Client: What is the target?

Consultant: It is a SipL SPOCS domain-containing protein from Sulfobacillus acidophilus, or possibly just one domain of it. The site consists mostly of strands, offering both hydrophobic side chains and backbone groups for hydrogen bonding.

Client: The target sequence is: MSTGEETCQELCTAISTVITALIDADGVCDYPVSDIPIHDVVVTGCAIASVRTFRVSDDTILVTVEAVVEFNFNAIQPDGNAVTQHAECGTTIEFLLNLLPPLTFFDQPCTPELECQAVYAGFDPQIGAEEFIVTVTGTVSCPACESAVVNVKLCPVSSES

Our starting minibinder, 81 residues long, is: SEDFSISEPTLDSDPEIDDDGNVITTTINTQIVTVDGHEFELEIVIETTVDKDGNVTSEIKDAPAKLLEPDGPWELYVDIN

Predicted starting complex, target first:
Amino acid sequence: MSTGEETCQELCTAISTVITALIDADGVCDYPVSDIPIHDVVVTGCAIASVRTFRVSDDTILVTVEAVVEFNFNAIQPDGNAVTQHAECGTTIEFLLNLLPPLTFFDQPCTPELECQAVYAGFDPQIGAEEFIVTVTGTVSCPACESAVVNVKLCPVSSES
Amino acid sequence: SEDFSISEPTLDSDPEIDDDGNVITTTINTQIVTVDGHEFELEIVIETTVDKDGNVTSEIKDAPAKLLEPDGPWELYVDIN
Repeated sequence: MSTGEETCQELCTAISTVITALIDADGVCDYPVSDIPIHDVVVTGCAIASVRTFRVSDDTILVTVEAVVEFNFNAIQPDGNAVTQHAECGTTIEFLLNLLPPLTFFDQPCTPELECQAVYAGFDPQIGAEEFIVTVTGTVSCPACESAVVNVKLCPVSSES
Repeated sequence: SEDFSISEPTLDSDPEIDDDGNVITTTINTQIVTVDGHEFELEIVIETTVDKDGNVTSEIKDAPAKLLEPDGPWELYVDIN
């Protein structure tokens, strides 16, 4: 028999939320051309090749993002003409997430939102190549869930403000 | 009913970085709950924090409730402690 007095009601629920991690990763790519002037590096694409999660332990996952930075540059030929080249440079971003209770993971993909940069880093005579450095920054947002017990009580609204 | 209708969470704002380098994400999870025959829209505000070592914690920051049906002089007290 329920009483007429105040009763707390527990809500046991799975609450969806989002975990966001920052990323900042570099990639280095070699373009095997002779030592020639390079100008006007312009990023043309910032592509996500893959996003994966692997369970490492009960509370820990490894998130792996493979990104490809697409860019153009001008190579100044011996005759002085500029020739536009297209290049791609990949990098892998890996990080661990350790979820503390009450958080758990959904088995759903994370969503990266990335910003890409590319710069010319000079000719490396040891490799015999023009060197480019790409930088991938941004966020990775992973869906998560927590089980919560929330106590609620139905109350009359006060007639006084 | 005893079943909840769970909507997709929405981001309340862009992620923030605190003075210790933690990444803080705030989401709103909206649920319809029925308590003693009164239906409420509950907006659960959740803050997740990722520290520099990848440790993730969460905290319920607020859970305002709005009476939907039936209309009347009722409010829902929510203990988020």

Where do they meet?

Consultant: The binder lies along the target stretches from Gln9 to Leu22, Leu97 to Leu103, and Glu146 to Val157. All structures and binding effects here are predicted by computer, not measured at the bench. Each variant is compared with the parent sequence, meaning the best design so far.

Client: Consider Thr57Tyr with Pro73Phe. Does the pair raise, lower, or preserve binding?

Consultant: It preserves predicted binding. Binder residue 57 rests against the target's Leu100 as either threonine or tyrosine, and loop residue 73 keeps its backbone hydrogen bond to the target's Val157. Neither aromatic ring finds a new partner, and the parent stays as it is.

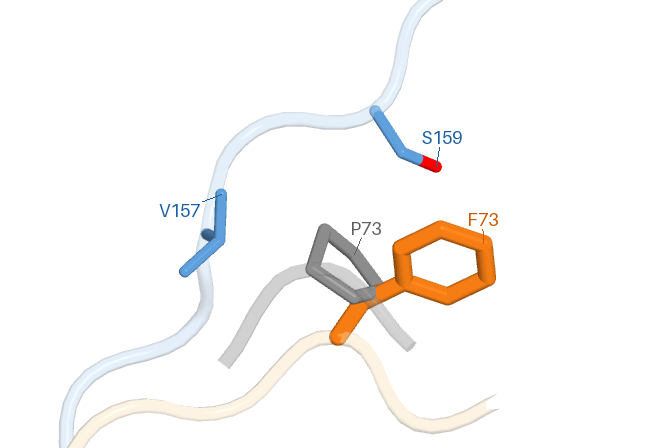
Pro73Phe near the target's Val157 and Ser159, with the old side chain in gray, the new one in orange and target residues in blue. Each close-up shows one of several predicted models, with close polar atoms joined by dashes; some don't hold up in repeat predictions, and the text doesn't count them.

Client: Does the Thr48Val variant outperform the parent sequence?

Consultant: Yes, it is predicted to. In the binder's fourth strand, threonine touches the target's Thr17 and hydrogen-bonds to the backbone of Val18. Valine, with a methyl in place of the hydroxyl, gives up that bond but keeps Thr17 and reaches Ile19, so this spot probably suits a nonpolar group. Other contacts shift too: binder Ile80 meets the target's Val150, while binder Asn29 loses a hydrogen bond. Thr48Val is carried forward.

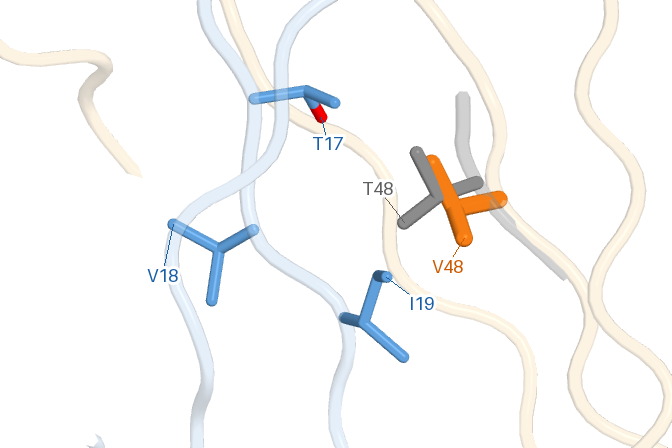
Thr48Val beside the target's Thr17, Val18 and Ile19.

Client: Before I order Pro15Val with Pro73Asp, does the combination hurt binding?

Consultant: No, the models say it helps. Binder residue 15 still leans on the target's Thr20, and residue 73 still bonds to Val157 through its backbone. The differences lie nearby: among other shifts, binder Ile6 gains the target's Leu11, and binder Leu11 replaces Pro9 against the target's Ser16. Valine suits a strand better than proline does, which may let the second strand settle, but neither mutation can be credited alone. Both join the parent.

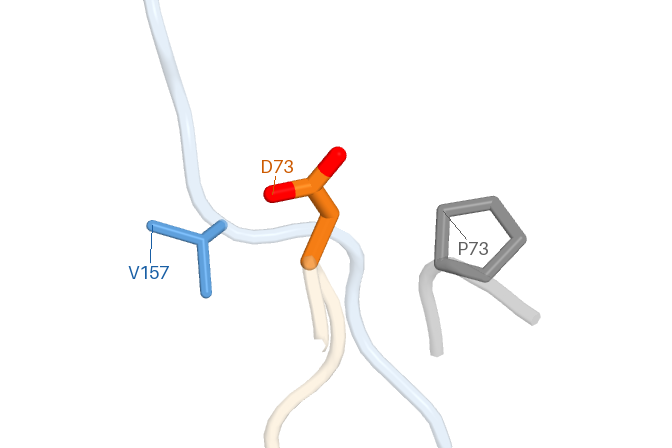
Pro73Asp next to the target's Val157.

Client: Consider Trp74Lys. Does binding rise, fall, or hold?

Consultant: It holds in the prediction. Tryptophan, in the binder's seventh strand, covers the target's Leu154, Cys155 and Pro156. Lysine keeps only Leu154, presumably through the hydrocarbon part of its side chain. The ring's wider coverage seems to add little, though without a gain the parent keeps Trp74.

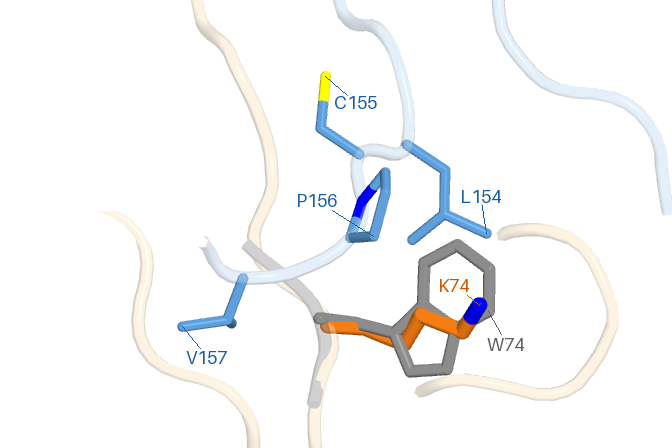
Trp74Lys by the target's Leu154, Cys155, Pro156 and Val157.

Client: Does Asn29Leu bind better than the parent?

Consultant: No, it is predicted to underperform. In the current parent, this third-strand asparagine touches the target's Ile15 and again hydrogen-bonds to the backbone of Ser16. Leucine touches both residues but cannot make that bond, and binder Ile44 also loses contact with Ile15. A polar amide may fit beside this backbone better than a bulkier hydrophobic group, so Asn29 stays.

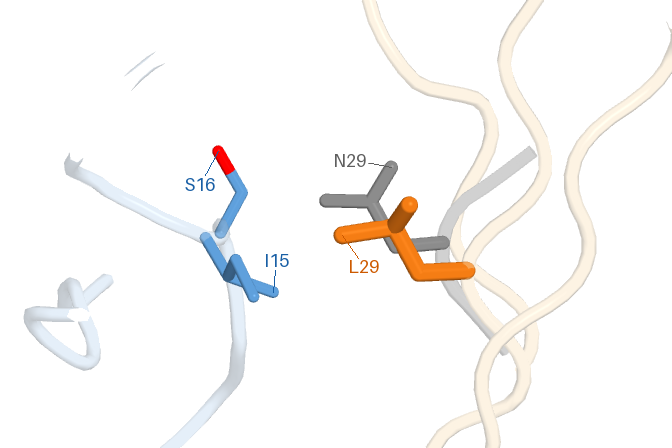
Asn29Leu alongside the target's Ile15 and Ser16.

Client: Before Trp74Lys plus Tyr77Leu goes on the order sheet, is there a cost to binding?

Consultant: No, the computed effect is essentially neutral. Lysine again retains only the target's Leu154. Further along the same binder strand, Leu77 keeps the backbone hydrogen bond that tyrosine makes with the target's Lys153 and adds contact with Cys155. Neither mutation is adopted.

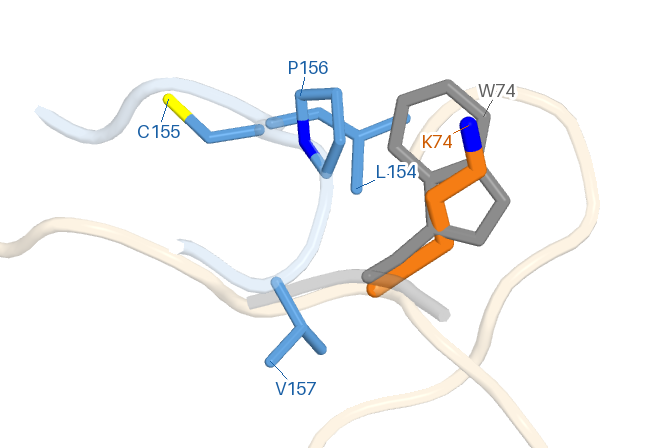
Trp74Lys, from the double variant, with the target's Leu154 through Val157.

Client: Consider Ser1Gly with Tyr77Leu. Is binding raised, lowered, or preserved?

Consultant: Preserved, according to the models. The binder's first residue has no lasting contact with the target as either serine or glycine. Leu77 once more bonds to the target's Lys153 backbone and touches Cys155. The parent is unchanged.

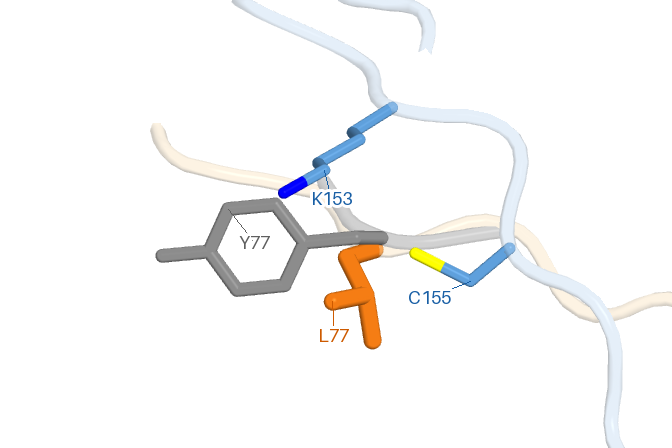
Tyr77Leu, from the variant that includes Ser1Gly, near the target's Lys153 and Cys155.

Client: Does Tyr77Leu on its own outperform the parent sequence?

Consultant: No, they are predicted to perform alike. The added contact with the target's Cys155 brings no clear benefit, which also suggests it is not hiding a penalty in those double variants. Tyrosine and leucine make the same backbone bond to Lys153, and that may matter more than the side chain. Tyr77 remains.

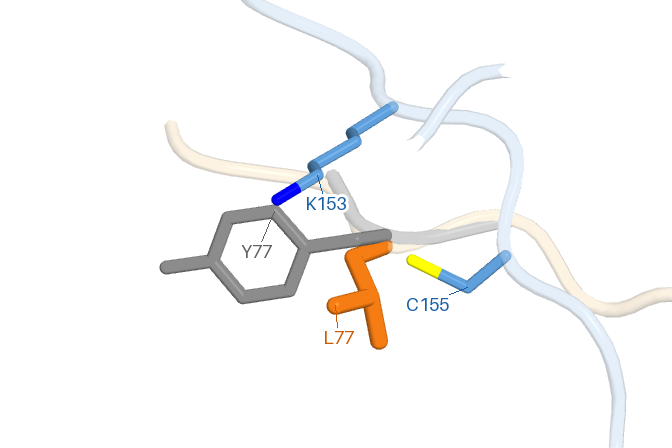
Tyr77Leu alone, with the target's Lys153 and Cys155.

Client: Before I order Ile6Leu, does it hurt binding?

Consultant: No, it is expected to be about neutral. In the binder's first strand, either residue sits against the target's Leu11. They are equally large and differ in where they branch, a distinction this hydrophobic contact appears to tolerate. The parent keeps Ile6.

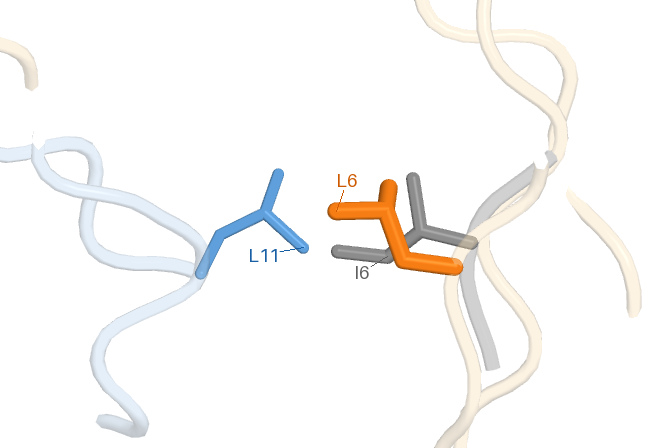
Ile6Leu against the target's Leu11.

Client: Consider Phe4Leu. Does it raise, lower, or preserve binding?

Consultant: It raises predicted binding. Phenylalanine, also in the binder's first strand, touches the target's Gln9 and Leu11, whereas leucine keeps only Leu11. Elsewhere, binder Tyr77 gains contact with the target's Cys8. A smaller aliphatic side chain may let this end of the interface fit more comfortably, although the contacts alone do not settle the cause. Phe4Leu is carried forward.

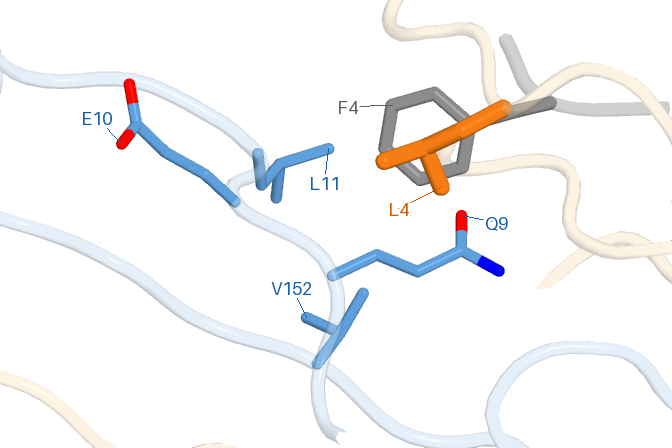
Phe4Leu among the target's Gln9, Glu10, Leu11 and Val152.

Client: Does Leu11Ser, in the binder, outperform this parent?

Consultant: No, the prediction is that it underperforms. This second-strand leucine lies across the target's Ser16 and Thr17, while serine only grazes Ser16. Some contacts form elsewhere, but binder Thr25 loses its hydrogen bond to the target's Thr20, binder Val33 leaves the target's Leu11, and binder Ile46 leaves Thr17. Serine is probably too small and polar to support this region, so the leucine stays.

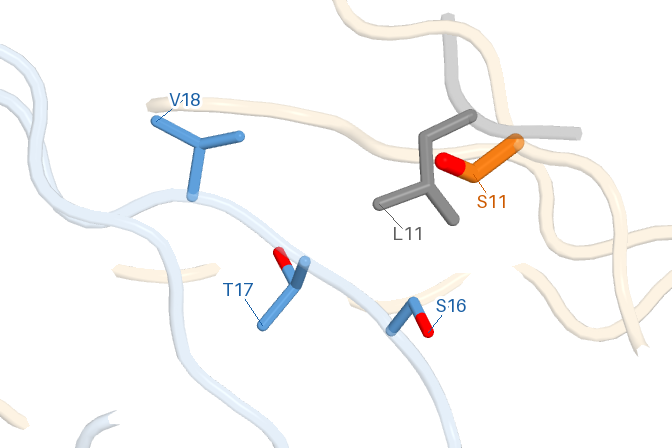
Binder mutation Leu11Ser beside the target's Ser16, Thr17 and Val18.

Client: Before I add Trp74Phe to the order, does binding suffer?

Consultant: No, modelled binding is essentially unchanged. The smaller ring keeps the target's Leu154 and Pro156 and lets go of Cys155. As with lysine, covering less of this patch has no evident cost. The parent retains tryptophan.

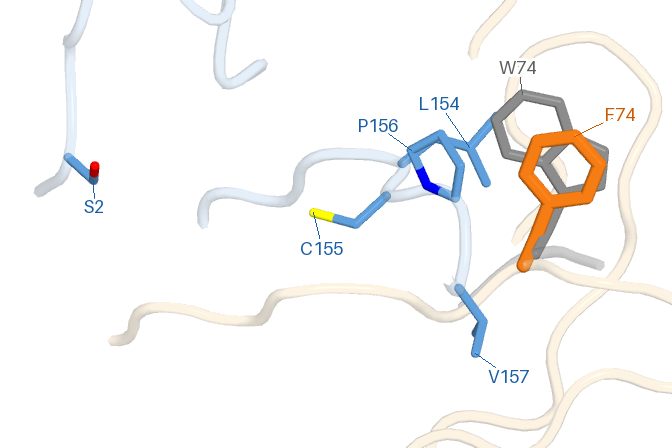
Trp74Phe with the target's Ser2 and Leu154 through Val157.

Client: Consider Val23Ile with Val56Ile. Which way does binding go?

Consultant: Down, in the prediction. In the binder's third strand, residue 23 keeps the target's Leu22 but trades Thr20 for Ala21. In the fifth strand, Val56 nestles among the target's Ile19, Leu97, Asn98, Leu99 and Leu103, with backbone hydrogen bonds to Asn98 and Leu100. Isoleucine there loses the Leu99 contact and the Leu100 bond. Its extra carbon may push the strands apart, but either mutation could be responsible. Both valines stay.

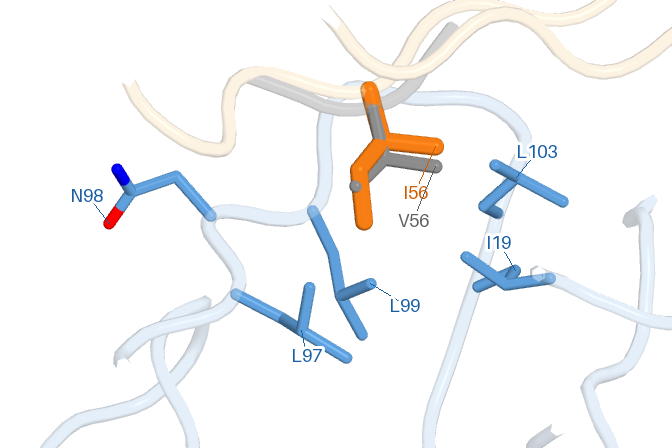
Val56Ile amid the target's Ile19, Leu97, Asn98, Leu99 and Leu103.

Client: Does the binder's Leu11Phe variant beat the parent sequence?

Consultant: No, it is predicted to bind less well. Phenylalanine touches the target's Ser16 but misses Thr17, and binder Thr25, Val33 and Ile46 lose the same contacts as with serine. Since both a small polar residue and a large aromatic one fall short, leucine's size and shape probably matter, beyond its hydrophobicity. It remains in the parent.

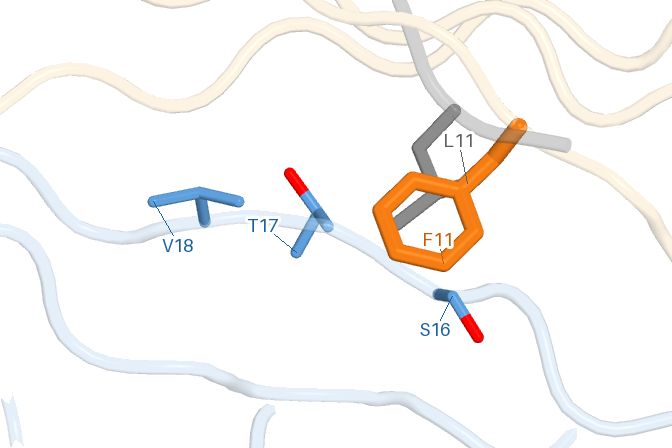
Binder mutation Leu11Phe near the target's Ser16, Thr17 and Val18.

Client: Before I put Ile60Asn on the order sheet, does it hurt binding?

Consultant: Yes, predicted binding suffers. Isoleucine, in the binder's fifth strand, rests on the target's Glu146, which asparagine scarcely reaches. A charged target residue does not always call for a polar partner: glutamate has a hydrocarbon stem that isoleucine may be covering. Isoleucine also favors strands more than asparagine does. Ile60 is kept.

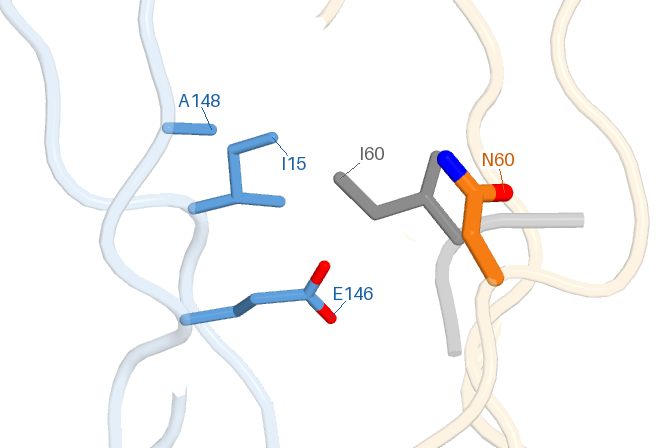
Ile60Asn by the target's Ile15, Glu146 and Ala148.

Client: Consider Trp74Ile. Does binding strengthen, weaken, or stay level?

Consultant: It stays level in the models. Isoleucine merely brushes the target's Leu154 through Val157, where tryptophan makes firm contact with much of that stretch. Together with lysine and phenylalanine, this suggests that the binder depends little on this side chain. Trp74 stays.

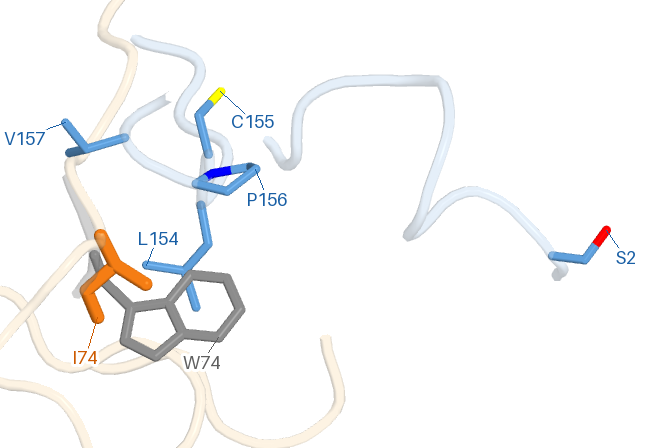
Trp74Ile with the target's Ser2 and Leu154 through Val157.

Client: Which design comes out best overall?

Consultant: The one carrying Phe4Leu, Pro15Val, Thr48Val and Pro73Asp. It is predicted to bind far better than the starting design, and its interface is modelled with confidence.

Its sequence is: SEDLSISEPTLDSDVEIDDDGNVITTTINTQIVTVDGHEFELEIVIEVTVDKDGNVTSEIKDAPAKLLEPDGDWELYVDIN

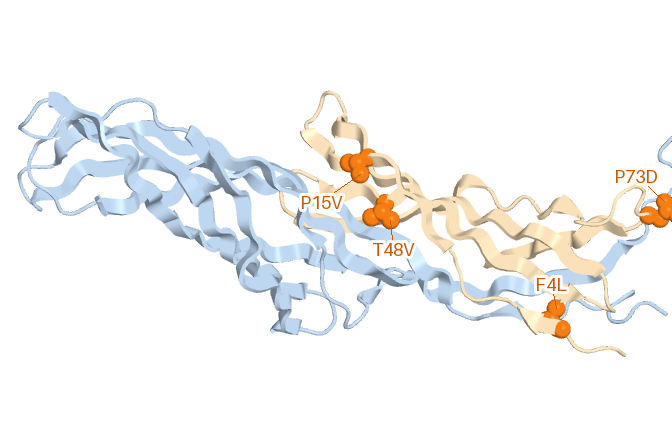
The whole final complex, with the target in pale blue, the binder in pale orange and side chains that differ from the start as orange spheres.

Client: So what does this target want from a binder?

Consultant: The predictions favor backbone pairing along its strands, supported by modestly sized aliphatic side chains. Binder Gly54 and Val56 pair with the target's Asn98 and Leu100, while binder residues 73, 75, 77, 79 and 81 run along the target from Val157 to Val149.

For packing, they favor binder Leu4 and either isoleucine or leucine at 6 against the target's Leu11, binder Leu11 across Ser16 and Thr17, Val48 against Ile19, and Ile60 against Glu146. Binder position 29 does better with asparagine, which can bond to the target's Ser16 backbone. Val15 and Asp73 are favored as a pair, while positions 1, 57, 74 and 77 appear to tolerate the substitutions tried.

In the binder, the predictions argue against serine or phenylalanine at 11, leucine at 29, asparagine at 60, and enlarging Val23 and Val56 together to isoleucine.